# Antibody Fv design against PokP3

Target sequence, PokP3: MPELTMGELTRILRECAGEGEGVAHDGEFADTLFTDLGYDSLAVLETASRLKRDYGVELTDDEVVDVGTPARLLELARRQIAARS

Starting Fv, with VH and VL each numbered sequentially: VH: QVQLVESGGGVVQPGRSLRLSCAASGFTFSDYYMHWVRQAPGKGLEWVAIISYDSDLKYYADSVKGRFTISRDNSKNTLHLQMNSLRAEDTAIYYCARDTRSRGSGSFHYGMDVWGQGTTVTVSS VL: QSVLTQPPSVSEAPRQRVTISCSGSSSNFRWDGVNWYQQFPGKAPKLLIYYANKRPSGVSDRFSGSKSGTSASLAISGLQSEDEAYYYCAALGLSGPVIVFGGGTKLTVL

A model of the two together, with the target as the first chain:
């Protein structure tokens, strides 16, 4: 599996839900609220489901819904990947 | 022409089971999340369940959790609702509905933009 | 399970403007997932507004939506007799992507 980076997370998000209406350029994307990017909870939950399949990441629905930003989601996912090694 | 047609409704006794079907046409069914929504006679709408386009995600209203199972067969363009342990309060018109989001379309906002005509389920002694 | 509260009925004269409210909690409206549906008797619902303020193709610009904090609103301007219907809001529930409908509002055009 490729390393889970912001670029890889963005690719998964795009596959699940497409390009957001409020997509920020460059580093602003990572710190922009999912709601400001135009995603809803289903889009983020689908992304989390893909992370579970591809990286073994086990986030509860409540954790995913409360994550707020792509950077926070990536942080939680990478923490779990690191804990498994 | 985009269309959803429900079937499988009927009159059954409490504790029995029914399986509803929804036939989809006029769009790429396998690209869309799908919902079931019900409406008891003279009452408002009650959301029942959602399924993702690949069946990886399924969510249910608390009122049906553990008794109803949503499923889909993308090769036949059909959505299903298996309803077990039916109760009188399950009496309703059941609608299938397409979510506005499609896989890879660039829309991120849920909504139920295409609805069937509904199929009636009556649970009575 | 959350409760979305709508007035049971509203009425207004033709050509006027009416607003239908939908009250919930901050959690219900955190994701901007508020929808509005129109339903005529004996018919399936029709999506009028999604994502708080967006209109699907084919929906008149007389319909508009807004969201603020713990409430959402549907506004209908230039009221016509054919606008008489039930109107439902829907939003996300408190846990996961469970969708909750409001109780519905009957609009009468006097």

All structures and outcomes here are computational predictions that no experiment has tested.

## Round 1

The mutations are VH R101Y + G104M + Y110F and VL S95D. VH R101 forms a salt bridge with target D40 and rests on L42, while VH Y110 hydrogen-bonds to D40 through its backbone. VH G104 grazes target E15, and VL S95 grazes target D62.

The set is expected to reduce affinity and is dropped. No reliable pose emerges, but removing a positive charge and adding a negative one plausibly suits this acidic surface poorly.

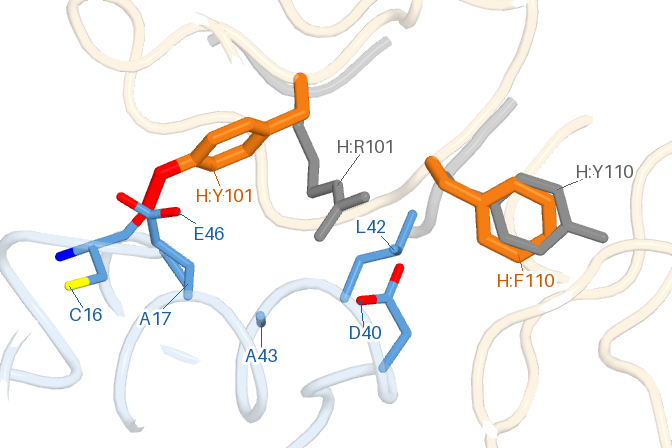
VH R101Y + Y110F near target D40, L42 and E46, with old side chains gray, new ones orange and target residues blue. Only one of the repeated predictions is pictured each time, with dashes for its possible hydrogen bonds; the description keeps to bonds found in a majority of the models.

## Round 2

VH D56H + S107G replaces a CDR-H2 aspartate paired with target R53 and a CDR-H3 serine that brushes target A17.

The pair comes out ahead in the prediction and becomes the baseline. VH H56 lies against target R53, VH G107 stays near A17, and VH H109 stops packing against target G38. Histidine may stack usefully on the arginine, or glycine may free the loop; their effects are not separated.

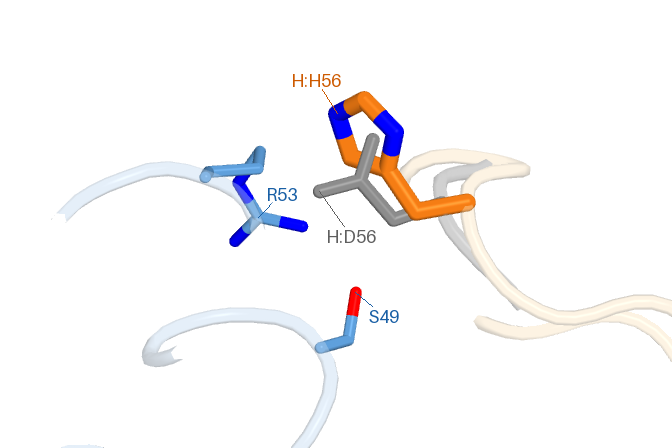
VH D56H beside target S49 and R53.

## Round 3

VH F108S + VL W31F changes two aromatics. VH F108 covers target A17 through G20, G38 and Y39. VL W31 contacts target F34, T35, D40, S41, V44 and V65, with a hydrogen bond to the V65 backbone.

The predicted ranking is essentially unchanged, so the baseline stays. VH S108 only skims target G38 through D40, while VL F31 keeps part of the tryptophan's footprint. The lost packing apparently contributes little.

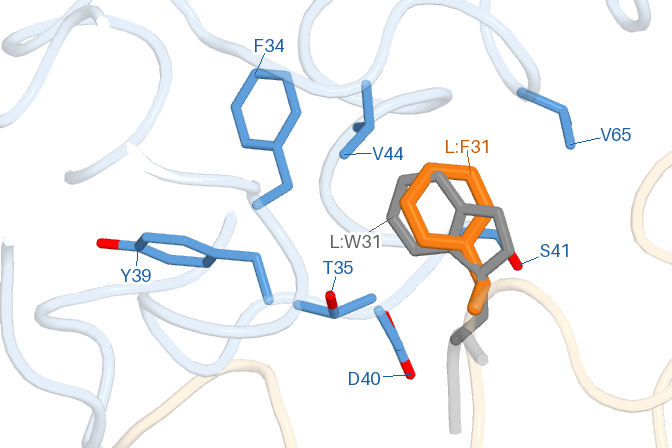
VL W31F among target F34, T35, D40, S41 and V65.

## Round 4

In VH Y53N + G106Y, the original tyrosine leans on and hydrogen-bonds to target E46, and the glycine makes a backbone hydrogen bond with target A17.

The calculation disfavors the pair, which is discarded without a dependable pose. Asparagine may be too short to replace the tyrosine, and a ring may crowd a spot where the two backbones meet.

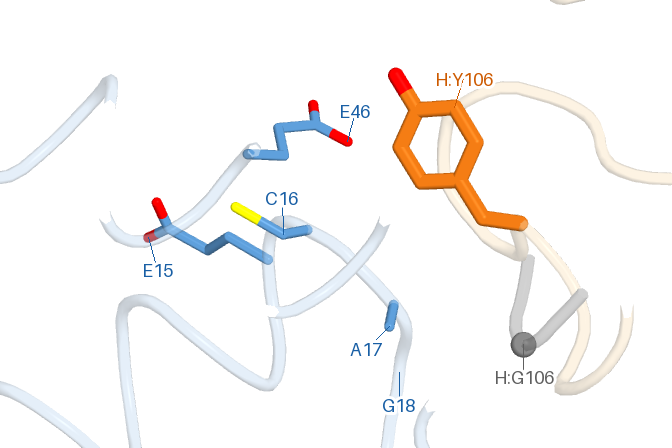
VH G106Y, overlaid on the baseline pose, near target E15 through G18.

## Round 5

This round tries VH L57F + R101M + G106N and VL D32Y. VH L57 sits against target L45 and E46, VH R101 pairs with target D40, and VH G106 bonds to the target A17 backbone. VL D32 lies near the like charge of target D40.

Predicted binding diminishes sharply, and the baseline holds. The pose is too uncertain to read. Any relief of repulsion at VL 32 may be outweighed by losing the arginine or glycine.

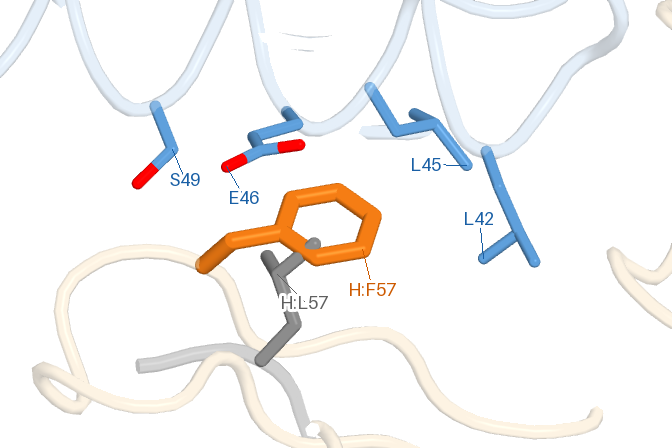
VH L57F near target L42, L45, E46 and S49.

## Round 6

VL S95A removes the hydroxyl from a CDR-L3 serine at the fringe of target D62.

The calculation shows no real preference, and serine is retained. Alanine makes the same glancing contact, suggesting that the hydroxyl does little.

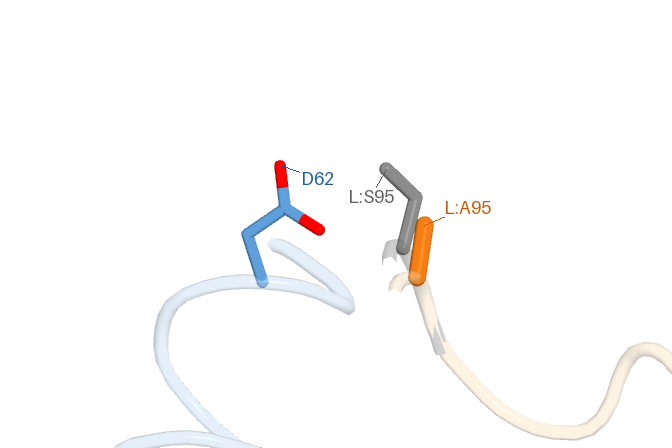
VL S95A beside target D62.

## Round 7

VL W31F is tested alone, shrinking the CDR-L1 ring that spans target F34 to V44 and bonds to the V65 backbone.

It ranks about level in the prediction and is not adopted. VL F31 has no persistent target contact here, so this baseline does not seem to depend on the ring's interactions.

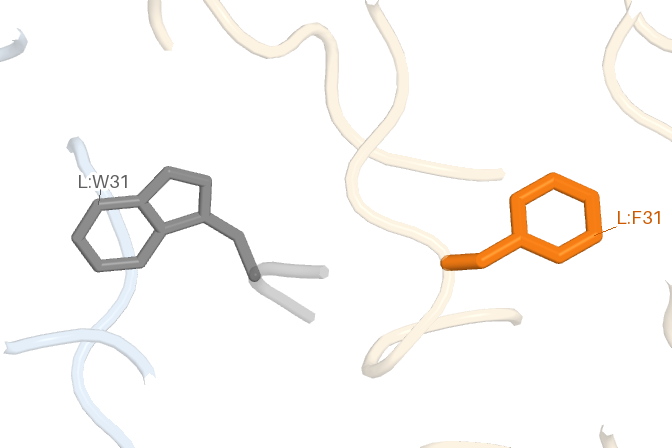
VL W31F, with the old binder overlaid on the new pose and no target residue close enough to draw.

## Round 8

VH Y59H + F108G alters a tyrosine that contacts target L45 and hydrogen-bonds to D61, along with the phenylalanine covering target A17 through G20, G38 and Y39.

Expected affinity hardly moves, and the baseline stands. The pose shifts, leaving VH H59 loosely near target E46 and S49, while VH G108 makes backbone hydrogen bonds with target A17 and D40. VH H56 gains a hydrogen bond to target R53, but the VH Y53 bond to target E46 and the VH R101 salt bridge disappear. Gains and losses may cancel.

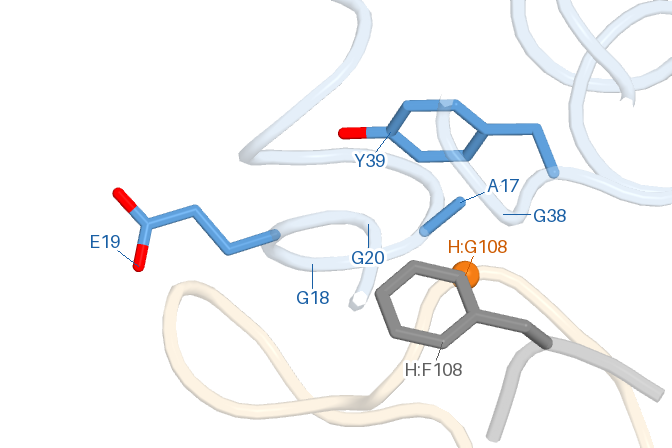
VH F108G near target A17 through G20, G38 and Y39.

## Round 9

The mutations are VH S105R + F108G + H109Q and VL F29G. VH F108 lies across the target loops around G18 and G38, and VH H109 grazes G38 and D40. Neither VH S105 nor VL F29 has a lasting target contact.

The set is predicted to boost binding greatly and becomes the baseline. VH G108 and G104 make backbone hydrogen bonds with target D40 and E15, respectively. VH Q109 bonds to the target G38 backbone, VL Y51 bonds to that of target T35, and VH R105 brushes target A17 and G18. VL G29 remains out of contact, and VL W31 leaves target T35, D40 and S41.

A slimmer, more positive CDR-H3 may settle closer to the acidic target. VH F108G brought no gain in round 8, however, and no single mutation can be credited.

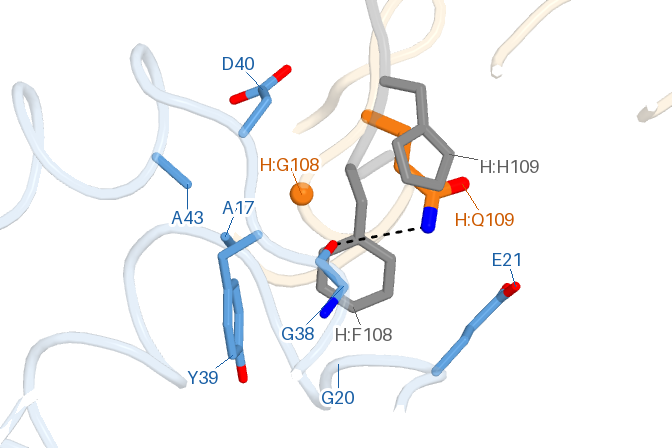
VH F108G + H109Q near target A17, E21, G38 and D40.

## Round 10

Here VH Y33N + G104D joins VL R30P + L92N. VH Y33 packs against and hydrogen-bonds to target E46, and VH G104 bonds to the backbone of target E15 and C16. VL R30 contacts target V65 and pairs with D66, while VL L92 skims target S41.

The variant comes out behind in the prediction and is dropped. VH N33 still bonds to target E46, VL P30 contacts target T35, and VL N92 grazes target D40. VH D104 loses contact, and the target hydrogen bonds of VH Y53, G108 and Q109 vanish. Lost backbone pairing and a more negative binder are plausible causes.

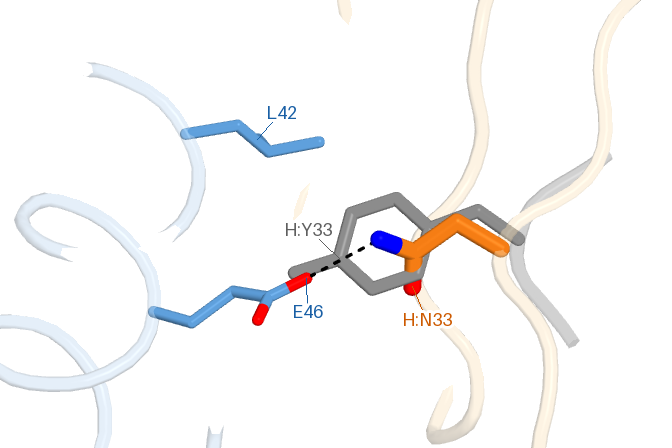
VH Y33N beside target L42 and E46.

## Round 11

VL N28K places a lysine at a CDR-L1 position with no stable target contact.

It is expected to enhance affinity and joins the baseline. VL K28 lies along target L33 and forms a salt bridge with D36. VH Q109 switches from the target G38 backbone to E21, and VH G108 and Y110 lose their bonds to target D40. The long, positive side chain probably helps by reaching an acid that asparagine could not.

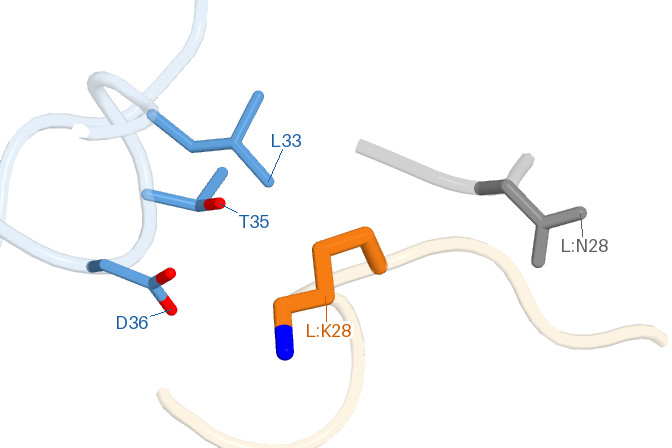
VL N28K near target L33, T35 and D36.

## Round 12

VH Y53R + R103K + G104K + R105L changes the tyrosine bonded to target E46 and the glycine bonded to the E15 and C16 backbone. The two arginines lightly touch target C16, with VH R105 also near A17 and G18.

The calculation strongly disfavors this set, and it is not kept. VH R53 pairs with target E46 and bonds to the C16 backbone, but VH K103 only grazes target G18, and VH K104 and L105 lose contact. A new salt bridge apparently cannot offset losing the ring and the close backbone fit.

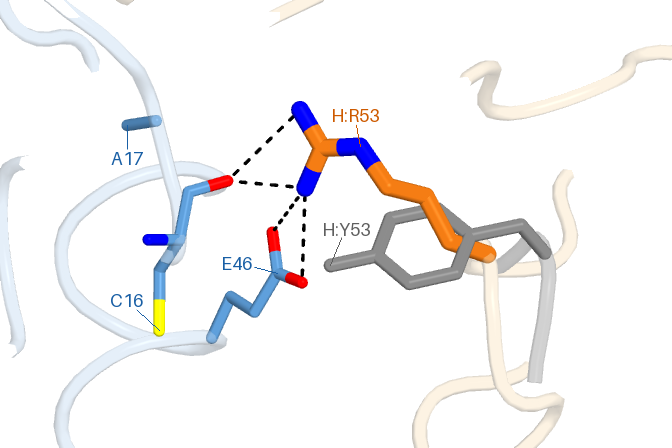
VH Y53R near target C16, A17 and E46.

## Round 13

Next come VH Y53R + R101V + R105W and VL K28H. VH Y53 engages target E46, VH R101 pairs with target D40, VH R105 skims target C16 through G18, and VL K28 pairs with target D36.

The variant ranks far lower in the prediction, leaving the baseline in place. No trustworthy pose is found, though removing the partners of target D40 and D36 together is a likely liability.

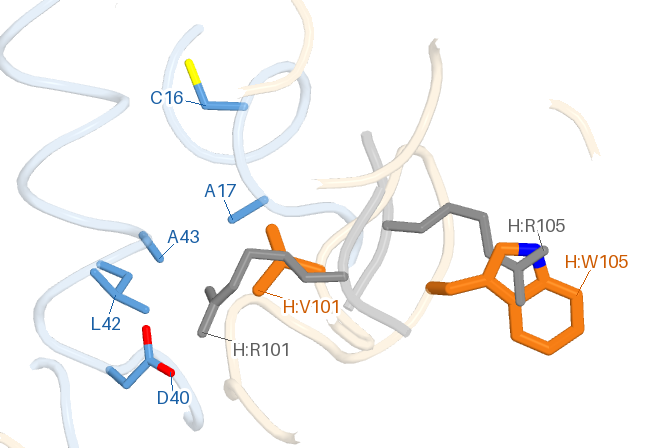
VH R105W + R101V near target C16, A17, D40 and L42.

## Round 14

The mutations are VH Y53H + R101T + S102A and VL P97R. VH Y53 and R101 hold target E46 and D40, VH S102 brushes target C16, and VL P97 rests on target L42 and L45.

A large drop in affinity is predicted, and the set is discarded. In a shifted pose, VH H53 still bonds to target E46 and VL R97 pairs with target D62, but VH T101 and A102 lose contact. CDR-H3 loses backbone bonds to target C16 and A17, and VH D54 approaches the like charge of target E46. Losing the D40 salt bridge and the cover over L42 may unseat the binder.

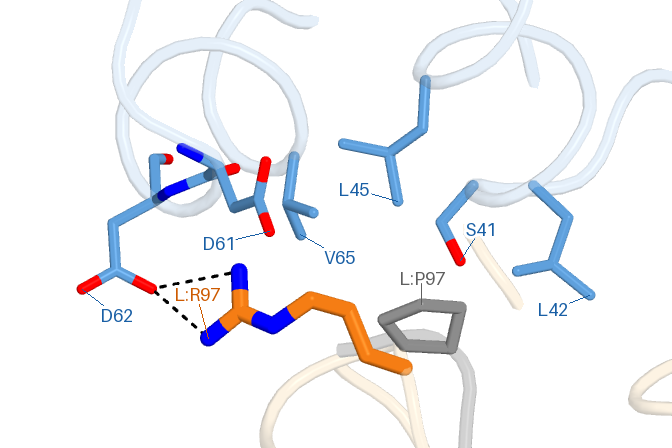
VL P97R near target L42, L45, D61 and D62.

## Round 15

VH Y110S + VL W31F trims a tyrosine that now only grazes target D40 and a tryptophan that no longer holds a target contact.

Predicted binding is about the same, so neither is carried forward. Both new residues lack steady contacts, and VH G108 loses a backbone bond to target G38. Little side-chain contact seems to be at stake.

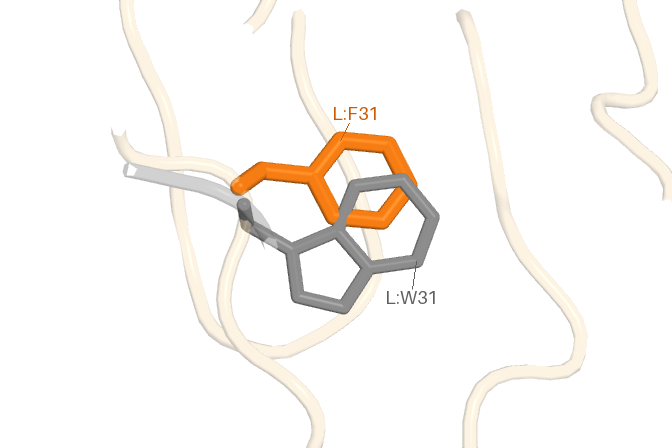
VL W31F, with no target residue near enough to show.

## Round 16

VL W31F is tried alone on the current baseline, where the tryptophan makes no consistent target contact.

It falls far behind in the prediction, and tryptophan stays. VL F31 is also out of contact, while VH G108, VH Y110 and VL Y51 gain hydrogen bonds to the target. The contacts do not explain the drop. Given rounds 3, 7 and 15, the effect may depend on the surrounding sequence.

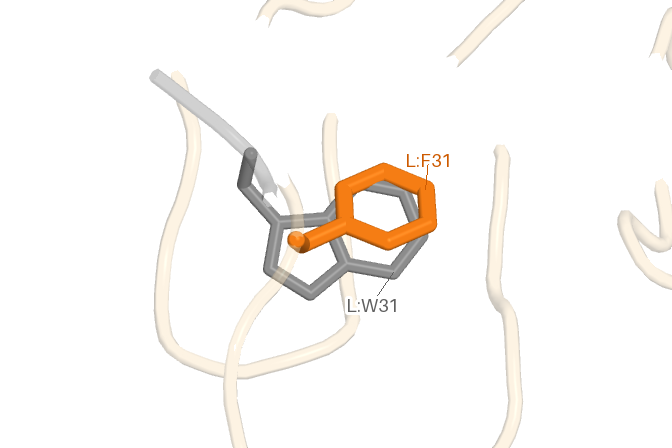
VL W31F, with the old binder superposed on the new pose and no target residue in drawing range.

## Round 17

VH S55G removes a CDR-H2 side chain that has no regular contact with the target.

The mutation is expected to reduce affinity and is dropped. Glycine makes no contact either, so the interface offers no explanation; a looser loop is one possibility.

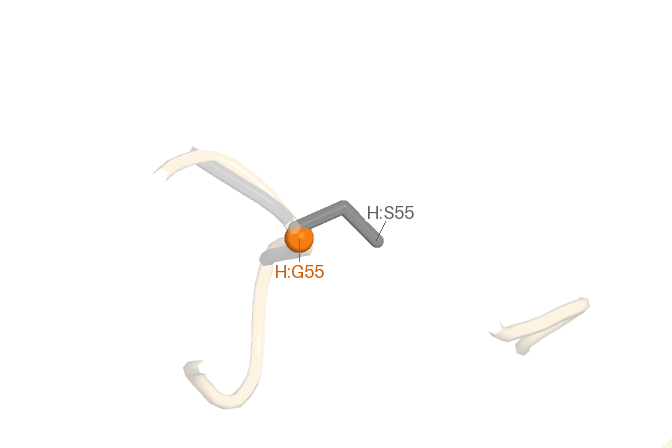
VH S55G, with no target residue close enough to draw.

## Round 18

VH Y110S + VL G96L changes the tyrosine grazing target D40 and a CDR-L3 glycine loosely near target S41 and V65.

The calculation favors the pair, which becomes the baseline. VL L96 packs against target D61 and V65, VH S110 makes no steady contact, and VH G108 loses its backbone bond to target G38. Leucine plausibly fills a gap beside the valine, although it is never tested alone.

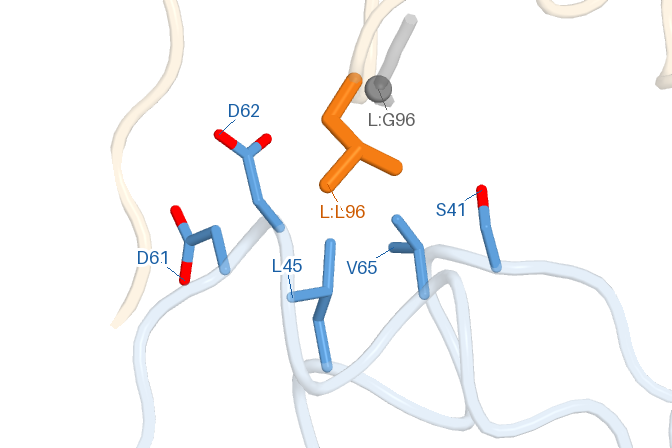
VL G96L near target S41, L45, D61 and V65.

## Final design

The best design is the round 18 baseline: VH: QVQLVESGGGVVQPGRSLRLSCAASGFTFSDYYMHWVRQAPGKGLEWVAIISYDSHLKYYADSVKGRFTISRDNSKNTLHLQMNSLRAEDTAIYYCARDTRSRGRGGGQSGMDVWGQGTTVTVSS VL: QSVLTQPPSVSEAPRQRVTISCSGSSSKGRWDGVNWYQQFPGKAPKLLIYYANKRPSGVSDRFSGSKSGTSASLAISGLQSEDEAYYYCAALGLSLPVIVFGGGTKLTVL

It carries VH D56H + S105R + S107G + F108G + H109Q + Y110S and VL N28K + F29G + G96L. It ranks far higher than the start in the prediction, with a confidently modelled interface.

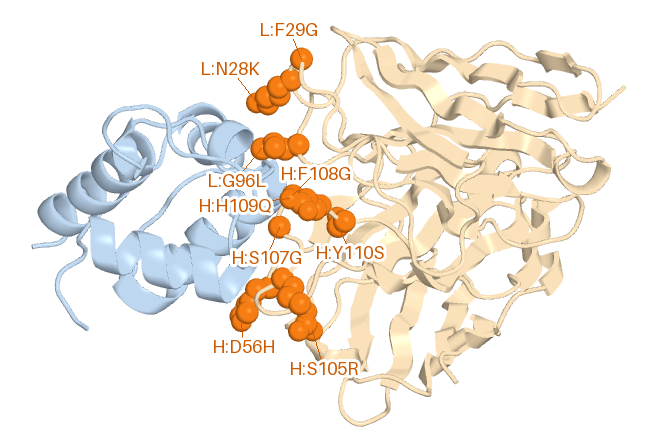
The final complex, with the target pale blue, the binder pale orange and side chains that differ from the start as orange spheres.

## What PokP3 wants from a binder

The predictions favor positive side chains facing the target's acids. VH R101 pairs with target D40, and VL K54 with target E21. VL K28 and R30 reach target D66 and D36, respectively, in the final model, having exchanged partners since earlier rounds. Target R53 is the basic exception, met by VH D54 and H56.

The target helix bearing L42, L45 and E46 suits rings and nonpolar side chains. VH Y33 and Y53 hydrogen-bond to E46, VH L57 packs against it, and VH Y59 and VL P97 cover L42 and L45. Nearby, VH Y59 bonds to target D61, and VL L96 covers D61 and V65.

In CDR-H3, the predictions favor glycines that let the backbone approach the target. VH G104 and G107 bond to the backbone of target E15 through A17 and D40, while VH Q109 reaches E21. A large ring at VH 108 appears unnecessary.

The calculations argue against replacing VH Y53, R101, G104 or G106: every such variant ranks lower, although each also carries other mutations. Added acids likewise appear only in disfavored sets. VH S55 and VL W31 are best left alone, since even residues without steady target contacts can affect predicted binding.